The target is UPF0340 protein Nther_0593 from Bacillota, possibly a single domain of it.

Target sequence: MSEFNDSVINNSRDIMLELLYEANLDDGEIIVIGCSTSEVMGEKIGSSSSWEIAESIYEGIISAINSYLTDYQKQLFLAFQCCEHLNRALLIEEKCLQQYNFEQVTVVPSPKAGGSLPSVAYTRFDSPVMIERITAHAGLDIGDTFIGMHLKPVAVPVRPSIQNIGSAHVTMAKTRPRLIGGNRAIYK

Starting nanobody, numbered sequentially along the chain: EVQLQASGGGFVQPGGSLRLSCAASGSTSSYYTMGWFRQAPGKEREFVSAIGGRGFDKSYYADSVKGRFTISRDNSKNTVYLQMNSLRAEDTATYYCAPFNRLYPGSRSKYWGQGTQVTVSS

A model of the two together, with the target as the first chain:
């Protein structure tokens, strides 16, 4: 049980740290995170709670950010995708809302209707708010939650060296502006 | 609810040492990354050091204290320690412990207690 939680923490941290270095985000930019804790648990359902796994993932993510921002002084924002029961609304800090002027909604995530990771994050945020839609600059998808719907085009895949957290398959991406007239472009 | 108590401050001469303790009580998570912060009169609160939670043993230090301060953790006692050596007058401050989050550093933590005063003076 605790060995599994430790593995989830360490892998979440290492994967998130890879994303942070690859994306090299600018001040004020946003990372969106989607997670299915049931995918992480897989056949271990019943040995750890969905809440405990979400806490482990959250701490891994925060640990990566703490390590990264010790070396690189930036203000970054996290957004946590809720499940489809809440139309995949996103949890952010109010400070992020003030900077981007997103459309706020009044739902609150819970483990049964929002997903365990957004619910854990909601308790950890200083001034949590929920928004309808986001255009994030990088994304981490733990368990194939289709995080790409929230990414600023163009999403550029980042291949993690660790491809799973628990049983959950991991995909992640950074973003860049659309390119017109690049050296690979051919026009007619 | 997490409750944090910082202790171990006092008066010490330059070059001396102190060891601060941060005991967690009530409901607490051994997975929290824990940090030490300090605030001198008239100055903003600043980061001193942090240590990762259970299963993750990485430590972080502000440049001003690196090499002189050592953070450690005893999970059996749910306590984080800050060993402060080679103390200087500029280390004089009230020291606080809190969960560490570099996304939103500074005053927004709800876990600040009374802190513990460290005074370095001849």

All structures and binding changes here are computational predictions, not experimental observations.

## Variant 1

The binder takes proline in place of Gly55 (CDR2) and lysine in place of Arg102 (CDR3). Gly55 grazes target Asp6 and Asn10, while Arg102 lies against target Asn66, Leu69 and Thr70, hydrogen-bonding to Asn66 and Leu69.

All told, this variant is predicted to bind far more weakly, and the starting sequence remains the working design. No reliable pose emerges. Proline may restrict a loop that glycine leaves flexible, but the swaps cannot be separated.

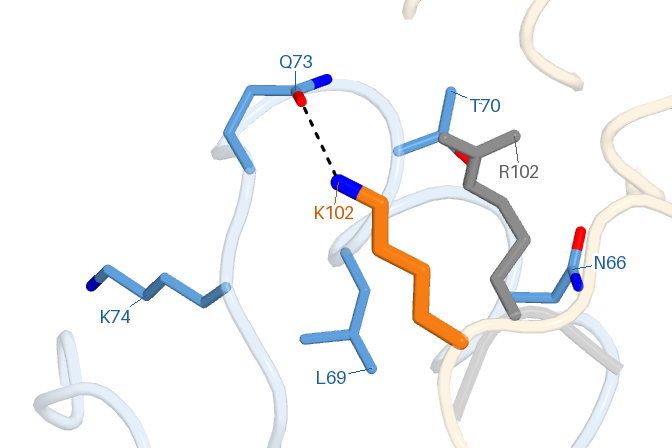
Lysine in place of Arg102 near target Asn66, Leu69 and Thr70, with the old side chain gray, the new one orange and target residues blue. The close-ups each come from a single predicted structure, whose polar contacts are dashed; some don't hold up in repeat predictions, and the text doesn't count them.

## Variant 2

Leucine goes in place of Tyr31 (CDR1), which rests on target Ile9 and Glu59, and threonine in place of Lys58 (CDR2), which has no lasting target contact.

With these swaps, the binder is expected to bind more avidly, and both enter the working design. Leu31 sits against target Ile9 and Glu55, while Thr58 stays uninvolved. Binder Thr28 gains a hydrogen bond to target Glu55 and binder Asn101 meets target Ile62, though CDR3 gives up some contacts. The smaller, still hydrophobic leucine may let CDR1 settle closer.

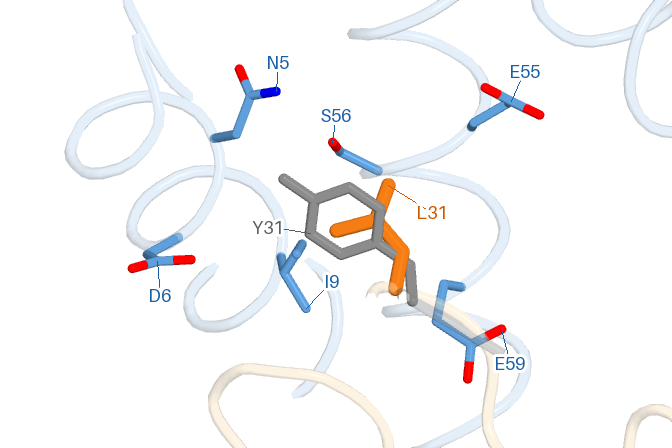
Leucine in place of Tyr31, near target Ile9, Glu55 and Glu59.

## Variant 3

This variant has alanine in place of Tyr32, threonine in place of Asn101, isoleucine in place of Leu103 and valine in place of Tyr104. Tyr32 hydrogen-bonds to target Glu55 and touches Arg124. Asn101 meets target Ile62, Leu103 nestles among target Ile65, Leu69, Leu76 and Leu78, and Tyr104 contacts target Glu93.

The swaps render the binder far less potent in the prediction and are dropped. No placement is convincing. Removing two aromatic rings and crowding CDR3 with beta-branched residues probably disturbs the fit.

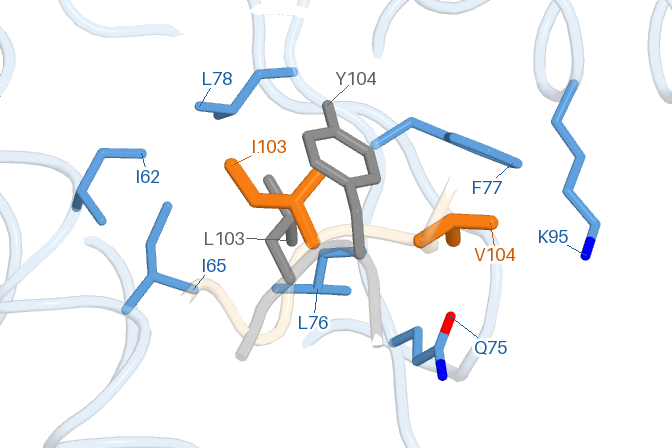
Isoleucine in place of Leu103 and valine in place of Tyr104, near target Ile65, Leu76 and Leu78.

## Variant 4

CDR3 takes arginine in place of Ser107 and valine in place of Arg108. Both old residues only brush target Asp126.

Under this variant, interaction with the target is predicted to be disfavoured, so neither swap stays. Arg107 forms a salt bridge with target Asp126, and the Val108 backbone hydrogen-bonds to the same residue. These seemingly helpful contacts do not explain the decline.

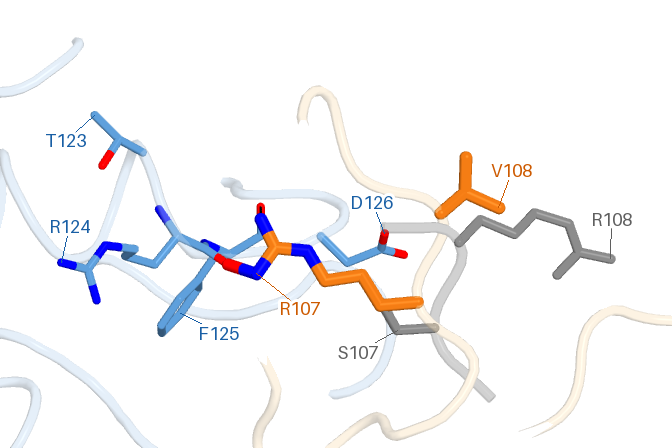
Arginine in place of Ser107 and valine in place of Arg108, beside target Arg124 and Asp126.

## Variant 5

Threonine goes in place of Arg102, which spans target Asn66, Leu69 and Thr70, and lysine in place of Ser107, at the fringe of target Asp126.

Should the binder carry both, its predicted affinity falls sharply, and the working design stands. The complex cannot be modelled reliably. Threonine may be too short to cover the helix surface that arginine reaches.

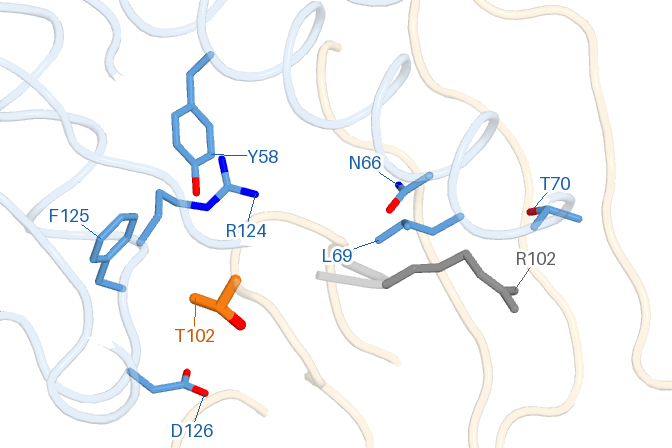
Threonine in place of Arg102, overlaid on the earlier design's pose near target Asn66, Leu69 and Thr70.

## Variant 6

The swaps are isoleucine in place of Thr28, tyrosine in place of Phe56, lysine in place of Asn101 and proline in place of Ser109. Thr28 hydrogen-bonds to target Glu55, Phe56 lies on target Ile9, Arg13 and Ser63, and Asn101 touches target Ile62. Ser109 has no stable partner.

All told, this variant is computed to bind much more weakly and is set aside. Its pose is uncertain. Isoleucine cannot make the threonine's side-chain hydrogen bond, but any of the swaps could be responsible.

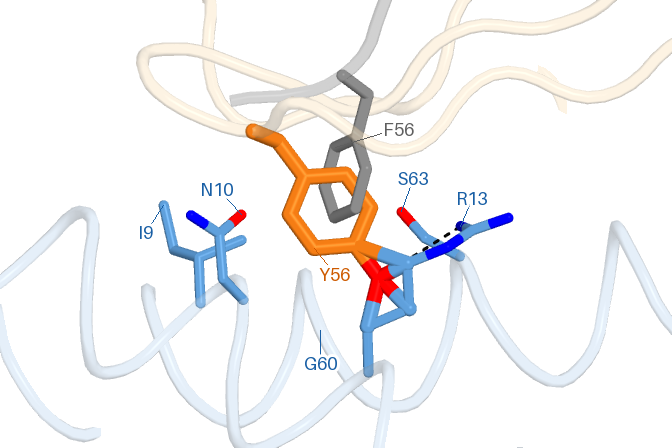
Tyrosine in place of Phe56, near target Ile9, Arg13 and Ser63.

## Variant 7

Asparagine goes in place of Tyr32, which bridges target Glu55 and Arg124, and threonine in place of Ser109, which makes no regular contact.

With this pair, the modelled binder may well bind far less avidly, and neither swap is kept. No dependable pose is found. Asparagine is polar but likely lacks the reach of tyrosine.

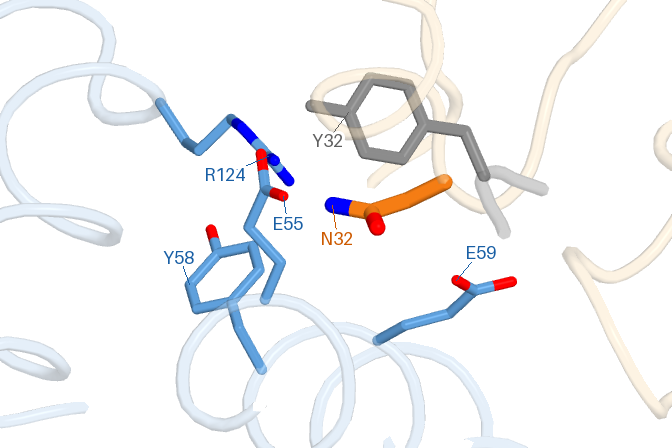
Asparagine in place of Tyr32, near target Glu55 and Arg124.

## Variant 8

CDR2 takes lysine in place of Arg54, which forms a salt bridge with target Asp6, and valine in place of Gly55, which skims target Asn10.

The pair renders the binder more potent in the prediction, and both swaps join the working design. Lys54 preserves the salt bridge and hydrogen-bonds to the backbone of target Met1. Val55 lies against target Asp6, Ile9 and Asn10, plausibly covering helix surface that glycine leaves bare.

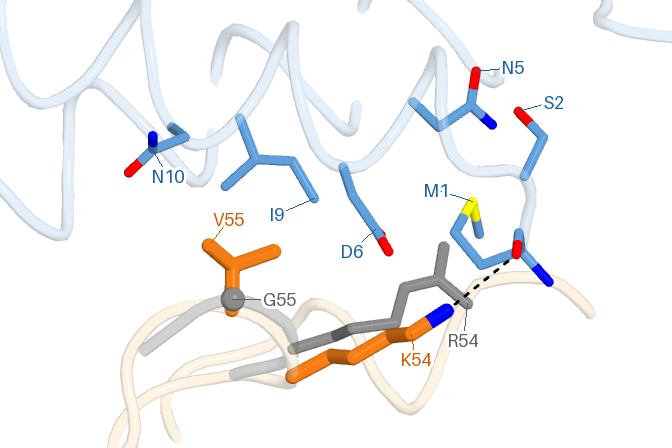
Lysine in place of Arg54 and valine in place of Gly55, near target Met1, Asp6, Ile9 and Asn10.

## Variant 9

Tyrosine goes in place of Phe100, which rests on target Asn66, and arginine in place of Lys110, which hydrogen-bonds to the backbone of target Thr123.

Under this variant, the computed interaction is disfavoured, and the working design is unchanged. Tyr100 only grazes target Ile62 and Asn66, and Arg110 sits loosely near target Tyr122, Thr123 and Phe125. Binder Arg102 also trades its hydrogen bond to target Thr70 for one to the Leu69 backbone. Both swaps are conservative, yet both seem to loosen the fit.

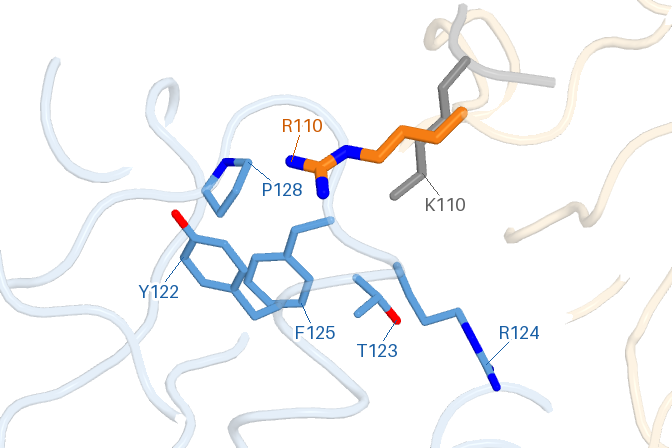
Arginine in place of Lys110, near target Tyr122, Thr123 and Phe125.

## Variant 10

This variant has tyrosine in place of Phe56, which contacts target Ile9, Asn10, Arg13 and Ser63, and glutamine in place of Asn101, next to target Ile62.

Should the binder carry these, its affinity is expected to fall steeply, so both are dropped. Without a credible pose, nothing shows whether the added hydroxyl or the longer amide is at fault.

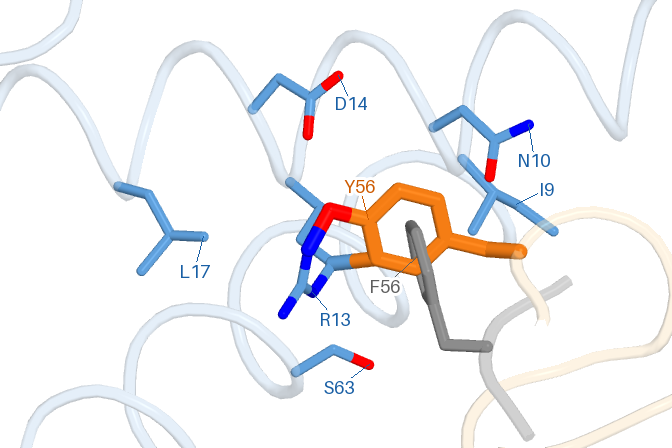
Tyrosine in place of Phe56, near target Ile9, Asn10, Arg13 and Ser63.

## Variant 11

Serine goes in place of Phe56, whose ring lies between target Ile9, Arg13 and Ser63, and threonine in place of Lys110, which bonds to the target Thr123 backbone.

All told, this variant is predicted to bind more weakly and is not kept. Ser56 has only a faint contact with target Ser63, and Thr110 loses touch with the target. Binder Val55, Phe100 and Arg102 also shed contacts. Both new side chains are probably too short.

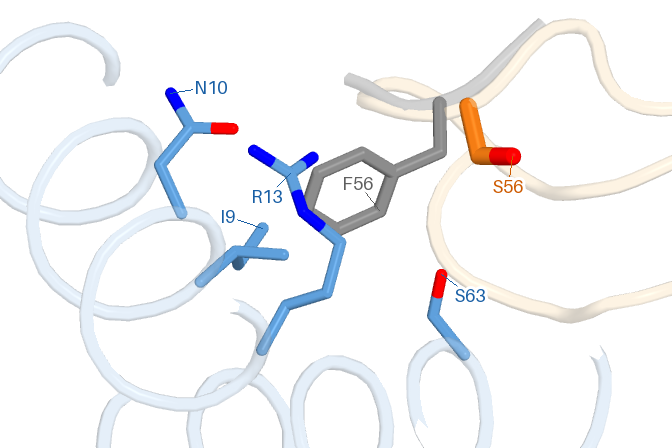
Serine in place of Phe56, near target Ile9, Arg13 and Ser63.

## Variant 12

Tyrosine returns in place of Leu31, now against target Met1, Ile9 and Glu59, and glutamine goes in place of Asn101, beside target Ile62.

With these swaps, the binder is expected to bind much less avidly, and the working design holds. The pose is unresolved. The leucine preference would agree with variant 2, but glutamine also features in variant 10, so the cause is ambiguous.

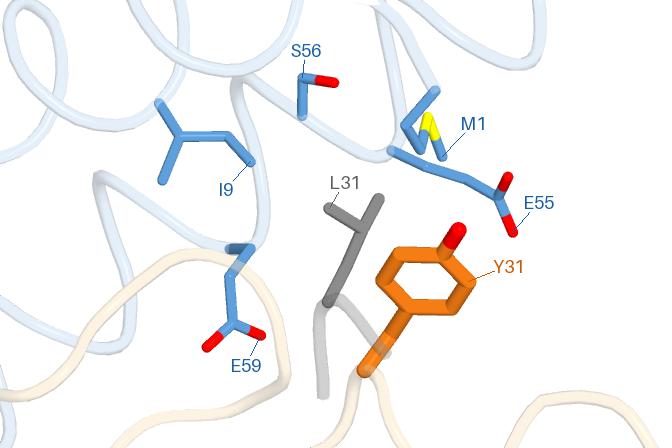
Tyrosine in place of Leu31, near target Met1, Ile9 and Glu59.

## Variant 13

The swaps are tyrosine in place of Thr33, arginine in place of Lys54, leucine in place of Arg102 and lysine in place of Ser109. Thr33 hydrogen-bonds to target Glu59, Lys54 pairs with target Asp6, Arg102 hydrogen-bonds to target Asn66 and Thr70, and Ser109 brushes target Asp126.

Together they render the binder far less potent in the prediction, and none is retained. No trustworthy complex results. Tyrosine may be too bulky beside target Glu59, and leucine offers no side-chain hydrogen bonds.

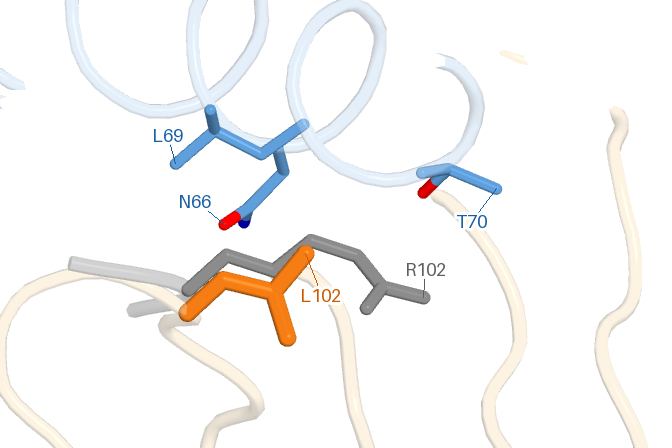
Leucine in place of Arg102, near target Asn66, Leu69 and Thr70.

## Variant 14

This variant has arginine in place of Lys54, glutamine in place of Asn101, lysine in place of Arg102 and tyrosine in place of Arg108. Lys54 engages target Met1 and Asp6, Asn101 touches target Ile62, Arg102 spans target Asn66, Leu69 and Thr70, and Arg108 bonds to the target Arg124 backbone.

Under this variant, interaction with the target is predicted to be favoured, and all four swaps enter the working design. Gln101 reaches hydrogen bonds with target Tyr58 and Arg124. Arg54 and Lys102 preserve most of the old contacts, while Tyr108 has no steady partner. The backbones of binder Gly106 and Ser107 now bond to target Asp126, suggesting that CDR3 seats better. Gln101 and Lys102 both appear in earlier, unfavourable variants, so their effect seems to depend on the accompanying swaps.

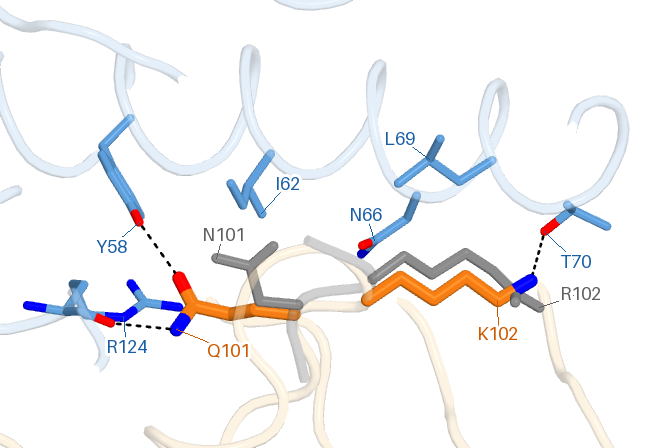
Glutamine in place of Asn101 and lysine in place of Arg102, near target Tyr58, Asn66, Thr70 and Arg124.

## Variant 15

Tyrosine goes in place of each of Phe56, Leu103 and Ser107, and glycine in place of Lys102. Phe56 lies on target Ile9, Arg13 and Ser63, and Leu103 fills the hydrophobic patch around target Leu76. Lys102 bonds to target Asn66 and Thr70, and Ser107 to target Asp126.

Should the binder carry this set, its computed affinity plunges, and the set is discarded. No pose is well supported. Losing the lysine side chain while adding bulk nearby could unseat CDR3.

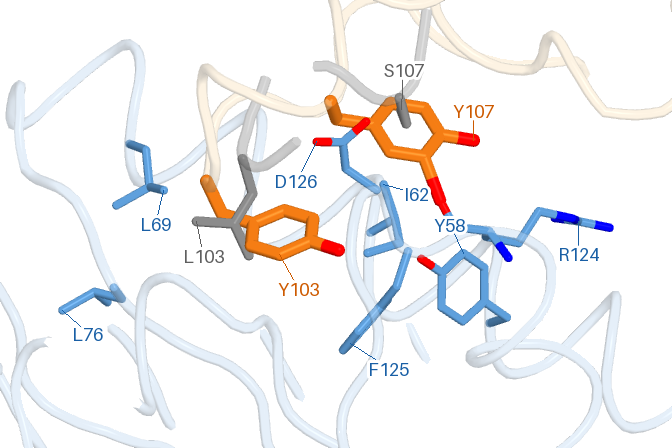
Tyrosines in place of Leu103 and Ser107, near target Leu69, Leu76 and Asp126.

## Variant 16

The swaps are tryptophan in place of Tyr32, leucine in place of Phe56, valine in place of Leu103 and phenylalanine in place of Pro105. Tyr32 bonds to target Glu55, Phe56 covers target Ile9, Arg13 and Ser63, Leu103 occupies the hydrophobic patch, and Pro105 grazes target Asp126.

All told, this variant is predicted to bind far more weakly and goes no further. Trp32 touches target Arg124 but loses the Glu55 bond, Leu56 no longer reaches target Arg13, and Phe105 finds no partner. Val103 retains only target Ile65, and CDR3's bonds to target Thr70 and Asp126 disappear. Valine likely underfills the patch.

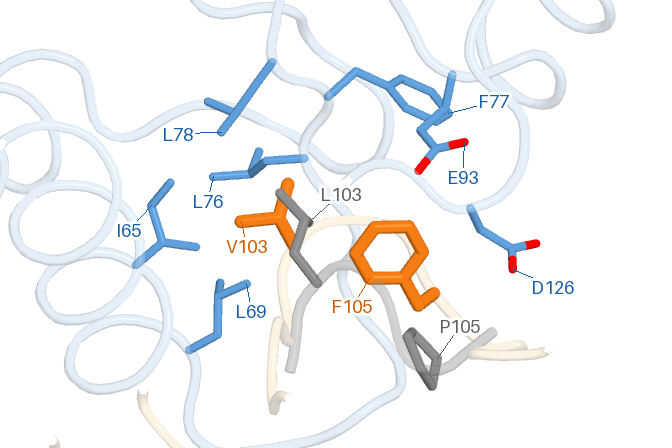
Valine in place of Leu103 and phenylalanine in place of Pro105, near target Ile65, Leu76, Leu78 and Asp126.

## Variant 17

This variant has aspartate in place of Thr33, glycine in place of Val55, tyrosine in place of Leu103 and lysine in place of Pro105. Thr33 bonds to target Glu59, Val55 rests on target Asp6 and Ile9, Leu103 sits in the hydrophobic patch, and Pro105 skims target Asp126.

With these swaps, the modelled binder may well bind far less avidly, and none is adopted. Asp33 bonds to target Ser63 and Asn66 but brings its negative charge close to Glu59, a probable repulsion. Gly55 gives up valine's packing. Tyr103 shifts toward target Ile62 and Phe125, leaving Ile65 and Leu69, while Lys105 meets target Gln75.

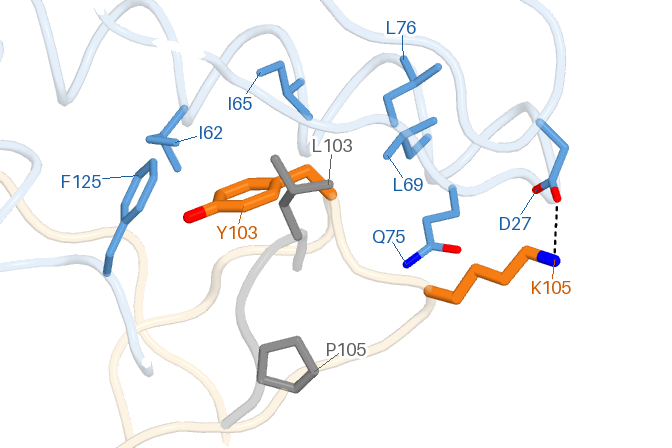
Tyrosine in place of Leu103 and lysine in place of Pro105, near target Ile62, Gln75, Leu76 and Phe125.

## Variant 18

Tyrosine goes in place of Phe56, against target Ile9, Arg13 and Ser63, and arginine in place of Lys110, which now bonds to the target Phe125 backbone.

The pair renders the binder less potent in the prediction and is dropped. Tyr56 keeps the ring's contacts and bonds to the target Ile9 backbone, while Arg110 bonds to the target Tyr122 backbone. However, binder Gln101 loses side-chain contact with target Arg124, and binder Phe100 its backbone bond to target Asn66. Those losses may outweigh the gains.

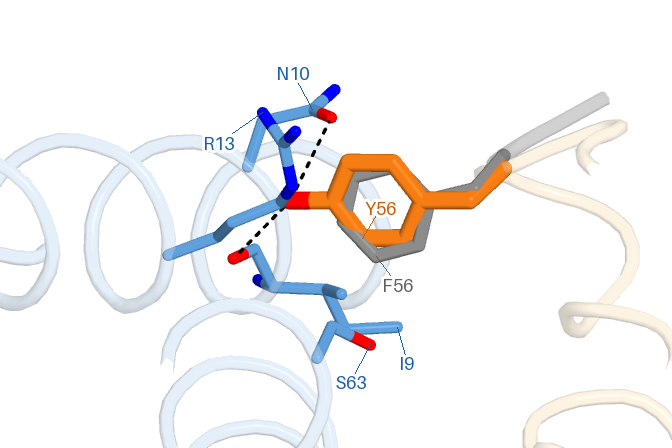
Tyrosine in place of Phe56, near target Ile9, Asn10, Arg13 and Ser63.

## The final design

The best design is variant 14, predicted to bind far better than the start, with moderate confidence in its interface. It differs from the start at Leu31, Val55, Thr58, Gln101, Lys102 and Tyr108.

Final sequence: EVQLQASGGGFVQPGGSLRLSCAASGSTSSLYTMGWFRQAPGKEREFVSAIGGRVFDTSYYADSVKGRFTISRDNSKNTVYLQMNSLRAEDTATYYCAPFQKLYPGSYSKYWGQGTQVTVSS

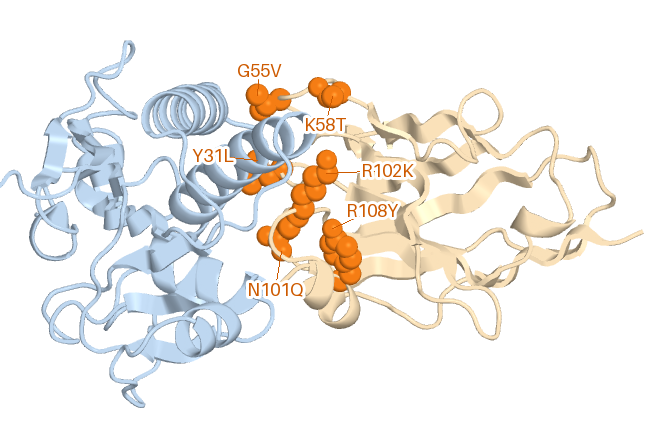
The whole final complex, with the target pale blue, the binder pale orange and side chains that differ from the start as orange spheres.

## What the target wants

No swap is tested alone, so these preferences are inferences. Along the target's first helix, the predictions favour hydrophobic cover of Ile9 by binder Leu31, Val55 and Phe56, with a positive residue at binder position 54 facing Asp6. Target Glu55 and Glu59 suit the hydroxyls of binder Tyr32 and Thr33.

In CDR3, they favour Phe100 against target Asn66, a long, basic side chain at 102 reaching target Thr70, and Leu103 among target Ile65, Leu69, Leu76 and Leu78. Gln101 suits target Tyr58 and Arg124, though it succeeds only in the final combination. Binder Tyr104 adds packing, and backbone bonds from Gly106 and Ser107 hold target Asp126.

The predictions argue against a negative charge near target Glu59 and a short or nonpolar residue at binder position 102. Every variant replacing binder Tyr32, Phe56, Leu103 or Lys110 is predicted to bind more weakly, even when the swap is conservative or adds a hydrogen bond.